# Shaping a minibinder against a DUF2480 family protein

An isoleucine stands out from a loop of the target, with an aspartate and a proline close by. It offers a hydrophobic handle on a DUF2480 family protein from Bacteroidota, which a 67-residue minibinder approaches with its second and third helices. All structures and outcomes here are computed predictions of binding, and none comes from an assay.

Target: MSEIINRVANSSMVTIDLETYYTTGERVVFDLEPFLFQGLVIKERDYRESFKNLDWSLYADKLVAITCSTDAIIPKWAYMLAMVNLQPVAKEVIIGSIDDLEKHLISGALNALDLAYVEDRPVVIKGCGKLSIPDYAYGEIVKKVMPIAKSVMFGEPCSTVPVFKRPRSKIV

Starting binder: MNELIKEVAEKYRVDLSEISSDEEKIEEFYELLEILLKQYRQDQGEPNKDKVIRNIYRVFQKYKPKQ

Predicted complex (target, then binder):
Amino acid sequence: MSEIINRVANSSMVTIDLETYYTTGERVVFDLEPFLFQGLVIKERDYRESFKNLDWSLYADKLVAITCSTDAIIPKWAYMLAMVNLQPVAKEVIIGSIDDLEKHLISGALNALDLAYVEDRPVVIKGCGKLSIPDYAYGEIVKKVMPIAKSVMFGEPCSTVPVFKRPRSKIV
Amino acid sequence: MNELIKEVAEKYRVDLSEISSDEEKIEEFYELLEILLKQYRQDQGEPNKDKVIRNIYRVFQKYKPKQ
């Protein structure tokens, strides 16, 4: 009997597939390590000269993370100069790790999302094990749906784990 | 002598007289230290101090005579 009732409620269920919000494209690290003098510091004139000789079009339409793979101290202006050169050609670019890039990409996609259609409905959040969807995304989608959804679950429509149910007496 | 360079020498027991006798390498050594100290001042100091100390030590290691 409760299973029949659950099937009727599940007919109103909305599935949000996080794979849909995964930005496609080649992920590239722009590592500052090769520009270090003696593997230790950025020397401004040498660094600027190296940048003048780079073919920045190799980064066209790429998803770029600007980072330094060593423990060298990188001045903020050196990161900013890389950004200046990459921003006009890359599809997206951030200063940080690949993990930071994935968080940035998914955050942008989720922030653009119009979730009015999930209002007062049961919501299932479906992940994707084949794509590099950060754990961050699962938290962000809960934050966006929890204020308006009837309930939030994780999994597939016929095999879910409950996460949140709206209190019945929510009256304003 | 900069207090950070002195602190590195004390912490890692580095003998500053052991830097290379090659004049060009000595000039590079001091240039690298000046760049690191400038970056420390620009990054506003104390939260980055341990990282600066580690990098000053790496400069010492890089420019010690090889055995």

That isoleucine is the target's I73. A second target loop presents F37, Q38, L40, V41 and K43, and an adjoining helix carries K76 and W77. Each design makes replacements in the reference, the best binder so far, which is initially the starting sequence.

## 1. E31W and K51F

Binder E31 forms a salt bridge with target K43, while binder K51 lies against target D71 and I73. With both made aromatic, the design badly underperforms the reference in silico. No reliable pose emerges. Trading charges for bulky rings probably suits these polar partners poorly, though either replacement could be responsible.

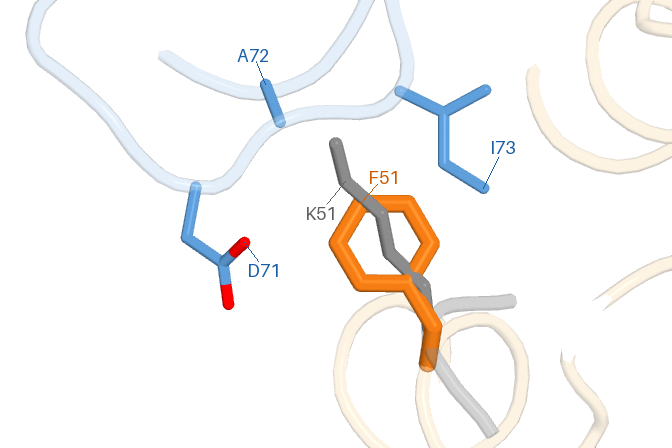
K51F near target D71, A72 and I73, with the old side chain gray, the new one orange and target residues blue. The close-ups each come from a single predicted structure, whose polar contacts are dashed; the description keeps to bonds found in a majority of the models.

## 2. L36E and D43N

On helix 2, L36 rests on target V41 and D43 pairs with target K76. This design underperforms by a wide margin in silico and cannot be placed with confidence. A carboxylate beside a valine and the loss of a lysine's counter-charge are both plausible costs.

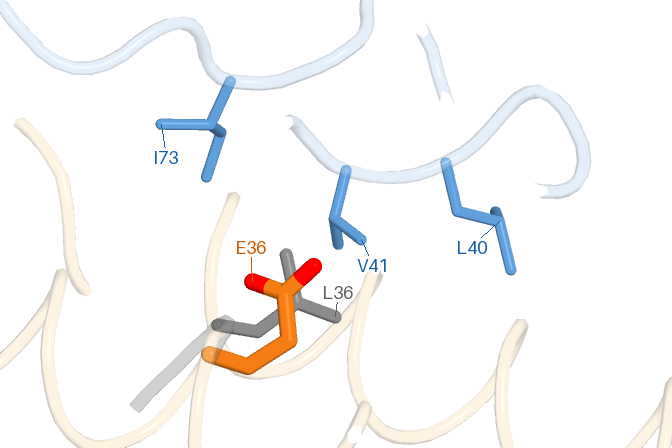
L36E with target L40, V41 and I73.

## 3. R54L and R58F

Both helix 3 arginines form salt bridges with target D71, and R58 also leans on target L40. The hydrophobic pair underperforms in silico. L54 finds no lasting partner and F58 only grazes target L40, so the aspartate appears to lose its charge partners for little packing in return.

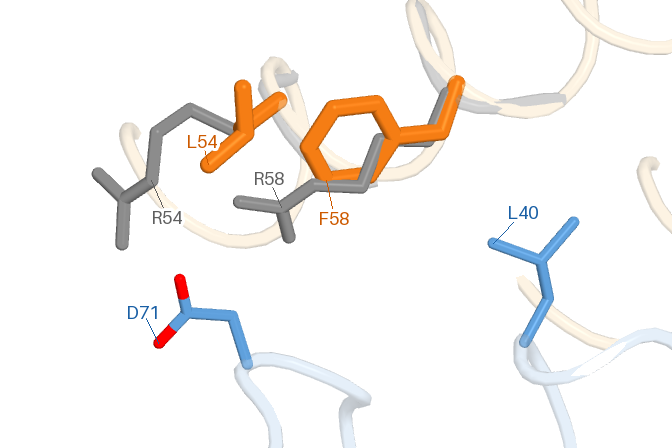
R58F and R54L with target L40 and D71.

## 4. L32I and Q39Y

Binder L32 sits against target F37, L40 and V41, and binder Q39 against target I73 and P75. Here the design outperforms the reference in silico. I32 keeps the leucine's partners and adds target Q38. Y39 keeps the glutamine's and hydrogen bonds to the backbone of target I42, bridging the two loops. Either change could improve the fit, and both are carried into the new reference.

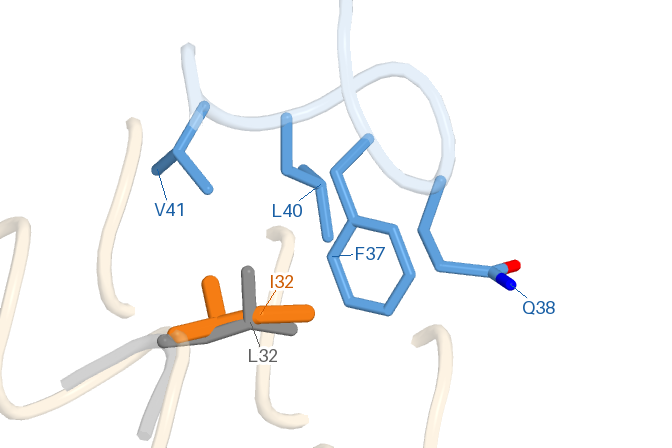
L32I with target F37, Q38, L40 and V41.

## 5. E28L and L36K

Binder E28 lies on target F37, and L36 on target V41. In silico, the result underperforms severely, with no trustworthy pose. Leucine is a chemically reasonable neighbour for phenylalanine, so I suspect the charge placed against V41, although the pair does not separate the two effects.

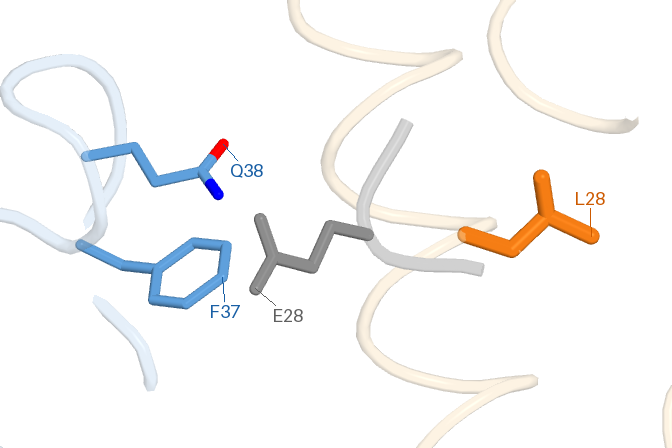
E28L with target F37 and Q38.

## 6. E46Q and K51E

E46, in a binder loop, has no persistent target contact, whereas K51 touches target D71 and I73. The design underperforms in silico. E51 retains only I73, and target D71 also loses its salt bridge with binder R54 and its backbone hydrogen bond with binder N55. Repulsion between the new glutamate and the aspartate may be responsible.

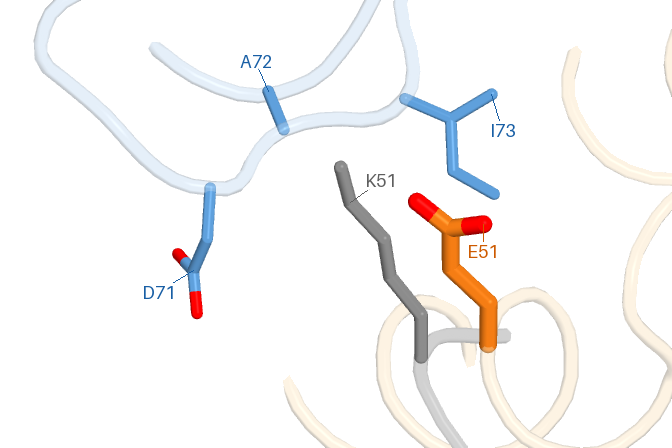
K51E with target D71, A72 and I73.

## 7. E31G and K51Q

These replacements remove the glutamate paired with target K43 and the lysine lying on target D71 and I73. The reference stands, as the design underperforms in silico. Q51 stays on I73 and hydrogen bonds to both the side chain and backbone of D71, but G31 reaches nothing. The new bonds apparently do not repay the lost charges and a glycine within a helix.

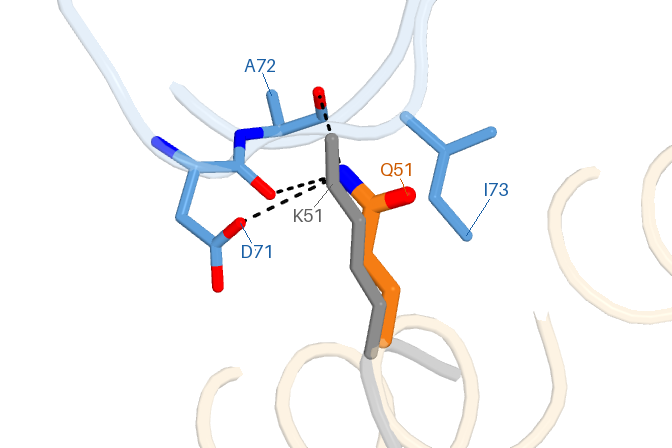
K51Q with target D71, A72 and I73.

## 8. Y39E and V52A

Binder Y39 contacts target I73, P75 and the I42 backbone, while binder V52 rests on I73. The design performs on a par with the reference in silico and is not carried forward. E39 keeps only P75 and A52 just brushes I73, but binder L36 now reaches that isoleucine, perhaps compensating. The tyrosine therefore seems dispensable in this setting.

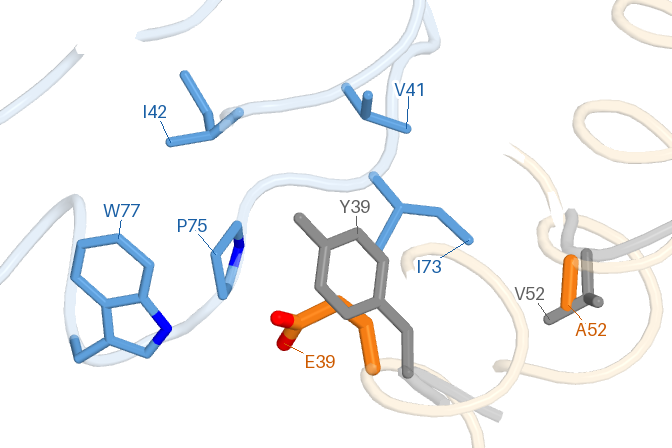
Y39E and V52A with target V41, I42, I73, P75 and W77.

## 9. E28K and Y63Q

Binder E28 contacts target F37, and binder Y63 skims target Q38 and L40. This combination underperforms heavily in silico. K28 still lies on F37, Q63 is out of contact, and binder N55 loses its bond to the target D71 backbone. These shifts hardly explain so large a drop; the tyrosine may support the binder's own fold.

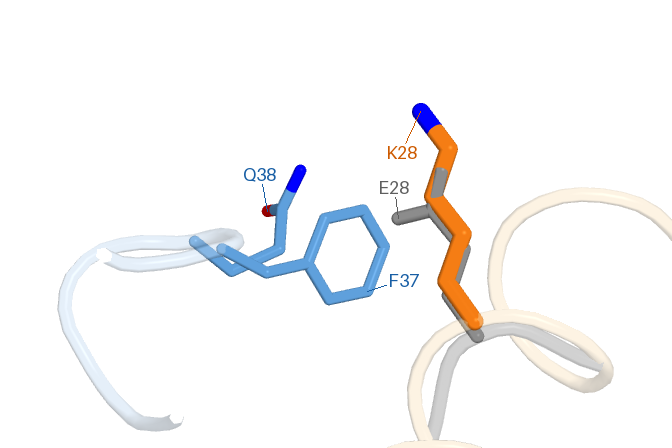
E28K with target F37 and Q38.

## 10. L36F and K62Q

L36 covers target V41, and K62 on helix 3 lies along target Q38 and L40. In silico, the design underperforms. Yet F36 reaches both V41 and I73 of the target, and Q62 keeps L40 while bonding to the Q38 backbone. The contacts reveal no obvious defect, though the ring may fit less comfortably than leucine.

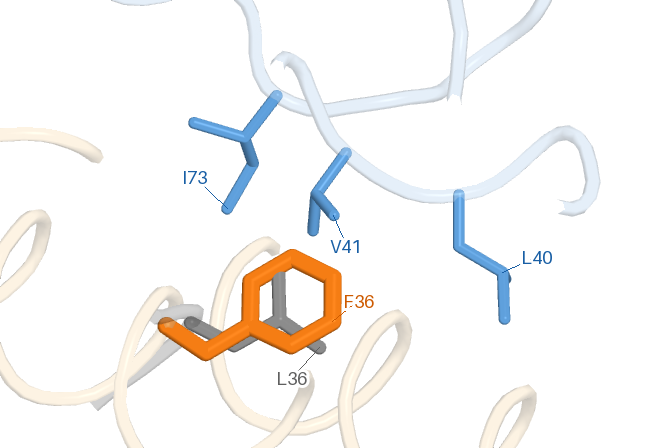
L36F with target L40, V41 and I73.

## 11. K51A and N55I

Binder K51 and N55 both touch target I73 and D71, the asparagine through a hydrogen bond to the D71 backbone. The pair underperforms by a large margin in silico. A51 loses contact and I55 scarcely meets I73. Binder Y39 and V52 also leave I73, with Y39 gaining target W77, which suggests that the binder slides off the isoleucine.

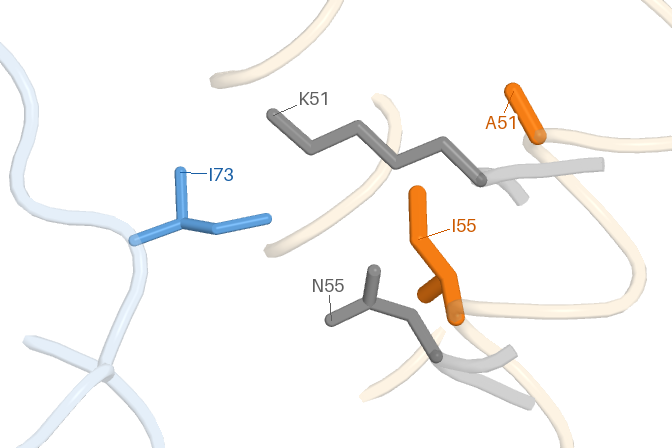
N55I and K51A near target I73, with the old binder laid onto the new pose.

## 12. E31Q and Y63L

E31 supplies the salt bridge to target K43, and Y63 makes glancing contact with target Q38 and L40. Despite modest chemical changes, the design greatly underperforms in silico. Q31 holds K43 by a hydrogen bond only, and L63 has no stable partner. The missing charge or the missing ring could account for it.

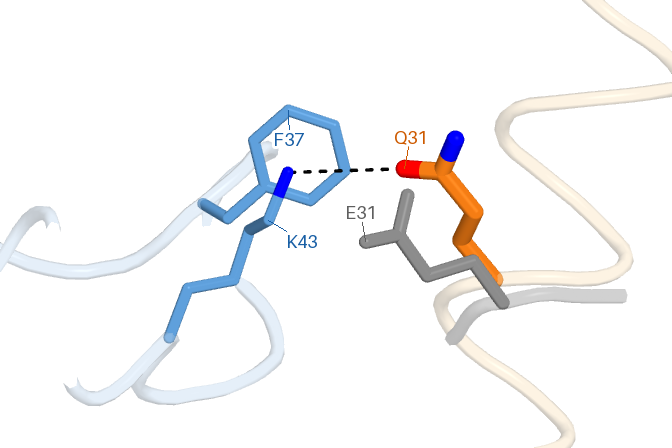
E31Q with target F37 and K43.

## 13. E31W and N55L

Binder E31 pairs with target K43, while binder N55 touches target I73 and bonds to the D71 backbone. The outcome in silico is a design that underperforms sharply. W31 lies against K43, and L55 against target A72 and I73. Packing replaces polar bonds at both positions, and the repeated losses when position 31 changes suggest that its charge matters.

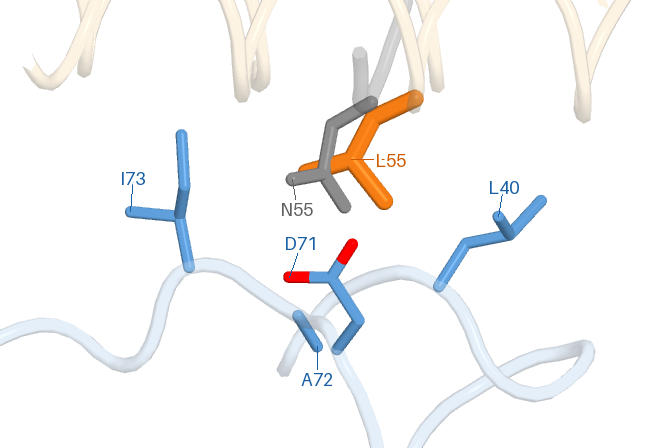
N55L with target L40, D71, A72 and I73.

## 14. N55T and V59T

On helix 3, N55 contacts target I73 and the D71 backbone, and V59 only brushes target L40. The two threonines outperform the reference in silico, and both are carried forward.

T55 touches target L40 and I73 lightly, while T59 settles onto L40. Binder K51 and R54 let go of target D71. On helix 2, however, Y39 gains target V41, and D43 gains target P75 and a hydrogen bond from its own backbone to target K76. The benefit may come from a reseating of the whole binder, and neither threonine can be credited alone.

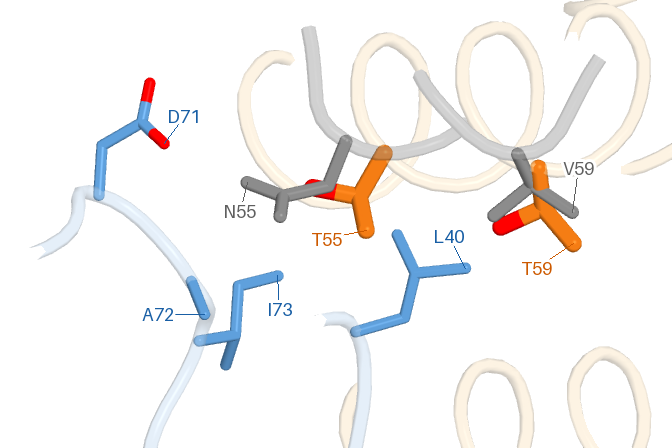
N55T and V59T with target L40, D71, A72 and I73.

## 15. I32R and K51R

Binder I32 nestles among target F37, Q38, L40 and V41, while K51 now touches only target I73. The design underperforms drastically in silico, and no dependable pose is found. Lysine to arginine is the milder change, so a large charged group in the mostly hydrophobic cluster is the likelier cause.

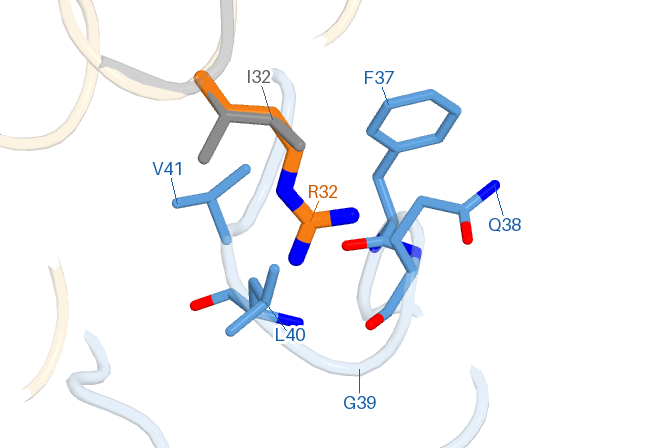
I32R with target F37, Q38, G39, L40 and V41, the variant laid onto the earlier design's pose.

## 16. V52G and Q67N

V52 presses on target I73, whereas the binder's terminal Q67 has no regular partner. In silico, this design underperforms by a long way. G52 hardly reaches I73, binder Y39 leaves it for target W77, and binder R58 loses its salt bridge with target D71. Since alanine was tolerated at 52 in design 8, glycine may do its harm by loosening the helix as well as removing packing.

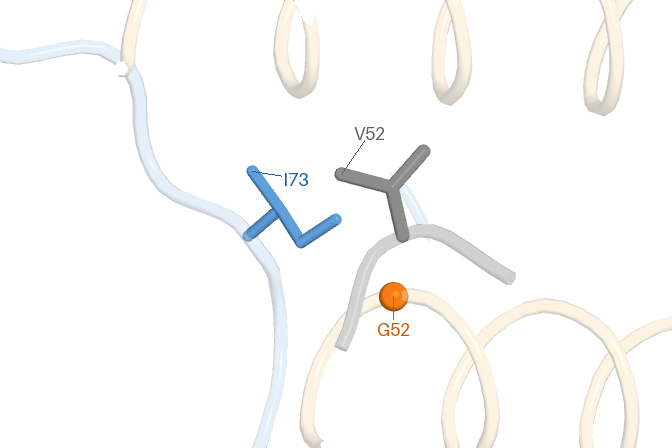
V52G with target I73.

## 17. Q44P and V52G

Binder Q44 and V52 both rest on target I73. Replacing them yields a design that strongly underperforms in silico. P44 loses contact and G52 keeps only a trace. Binder D43 gives up target P75 and its backbone hydrogen bonds with target K76, although binder Y40 finds I73 and binder Q42 finds target W77. Proline and glycine both disfavor helices and may distort this end of the interface.

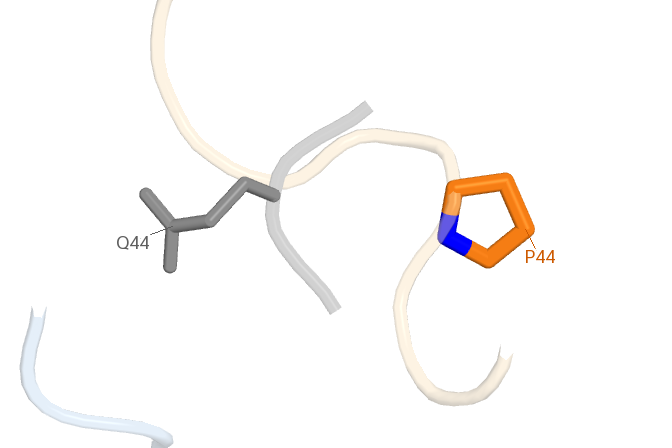
Q44P with the old binder laid onto the new pose, no target residue being close enough to draw.

## 18. L36V and Q42M

L36 lies on target V41, and binder Q42 makes no sustained target contact. The design underperforms substantially in silico. M42 also lacks a partner, the shorter V36 only just meets V41, and binder D43 loses its packing and backbone bonds with target K76. Alongside the charged and aromatic variants, this suggests that position 36 prefers leucine's size and shape.

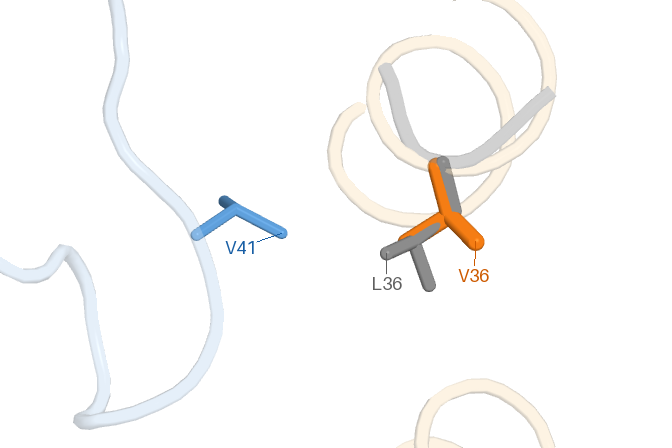
L36V with target V41.

## 19. D43N and K51M

Binder D43 lies on target P75 and holds target K76 through packing, a salt bridge and backbone hydrogen bonds. Binder K51 touches target I73. In silico, the design underperforms by a wide margin. M51 stays on I73, but N43 keeps only a faint contact with P75, and binder Q44 leaves I73. The lost grip on K76 is the probable cause, consistent with design 2.

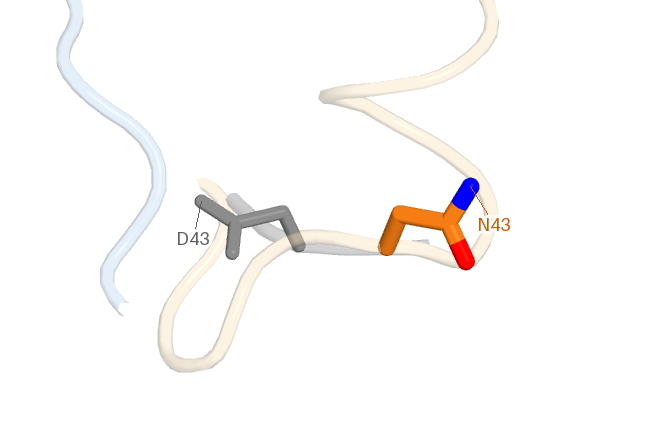
D43N with the old binder laid onto the new pose, no target residue being close enough to draw.

## The resulting binder

Design 14 is the best overall, carrying L32I, Q39Y, N55T and V59T. It far outperforms the starting binder in silico, and its predicted interface is confident.

Final binder: MNELIKEVAEKYRVDLSEISSDEEKIEEFYEILEILLKYYRQDQGEPNKDKVIRTIYRTFQKYKPKQ

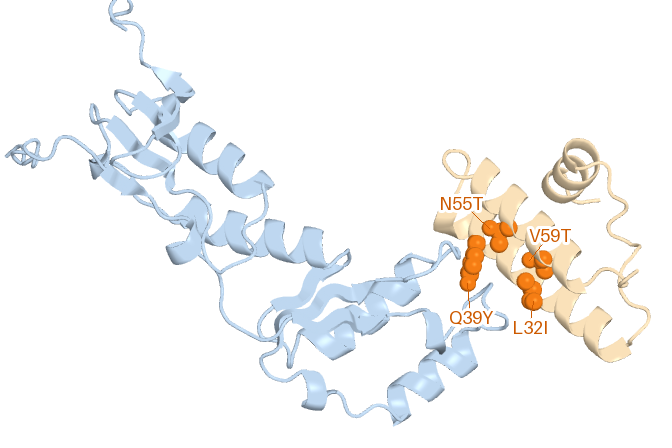
The final complex, with the target pale blue, the binder pale orange and side chains that differ from the start as orange spheres.

## What the target wants

The predictions favor an aliphatic centre on helix 2, with I32 against target F37, L40 and V41, and I35 and L36 on V41. Target I73 is surrounded by binder Y39, Q44, K51 and V52, with some latitude at 39 and room for alanine at 52. Small, polar threonines are favored together at 55 and 59, near target L40.

Around this centre, the predictions favor complementary charges: binder E31 for target K43, D43 for target K76, and R58 for target D71. Binder E28, K62 and Y63 at the rim are best retained, as is K51. Because replacements come in pairs, these individual preferences remain inferences.

The changes to avoid, on these predictions, are charges at 32 or 36, a smaller or aromatic residue at 36, neutral residues at 31 or 43, hydrophobic replacements at 55 or of the helix 3 arginines, and glycine or proline in the contacting helices.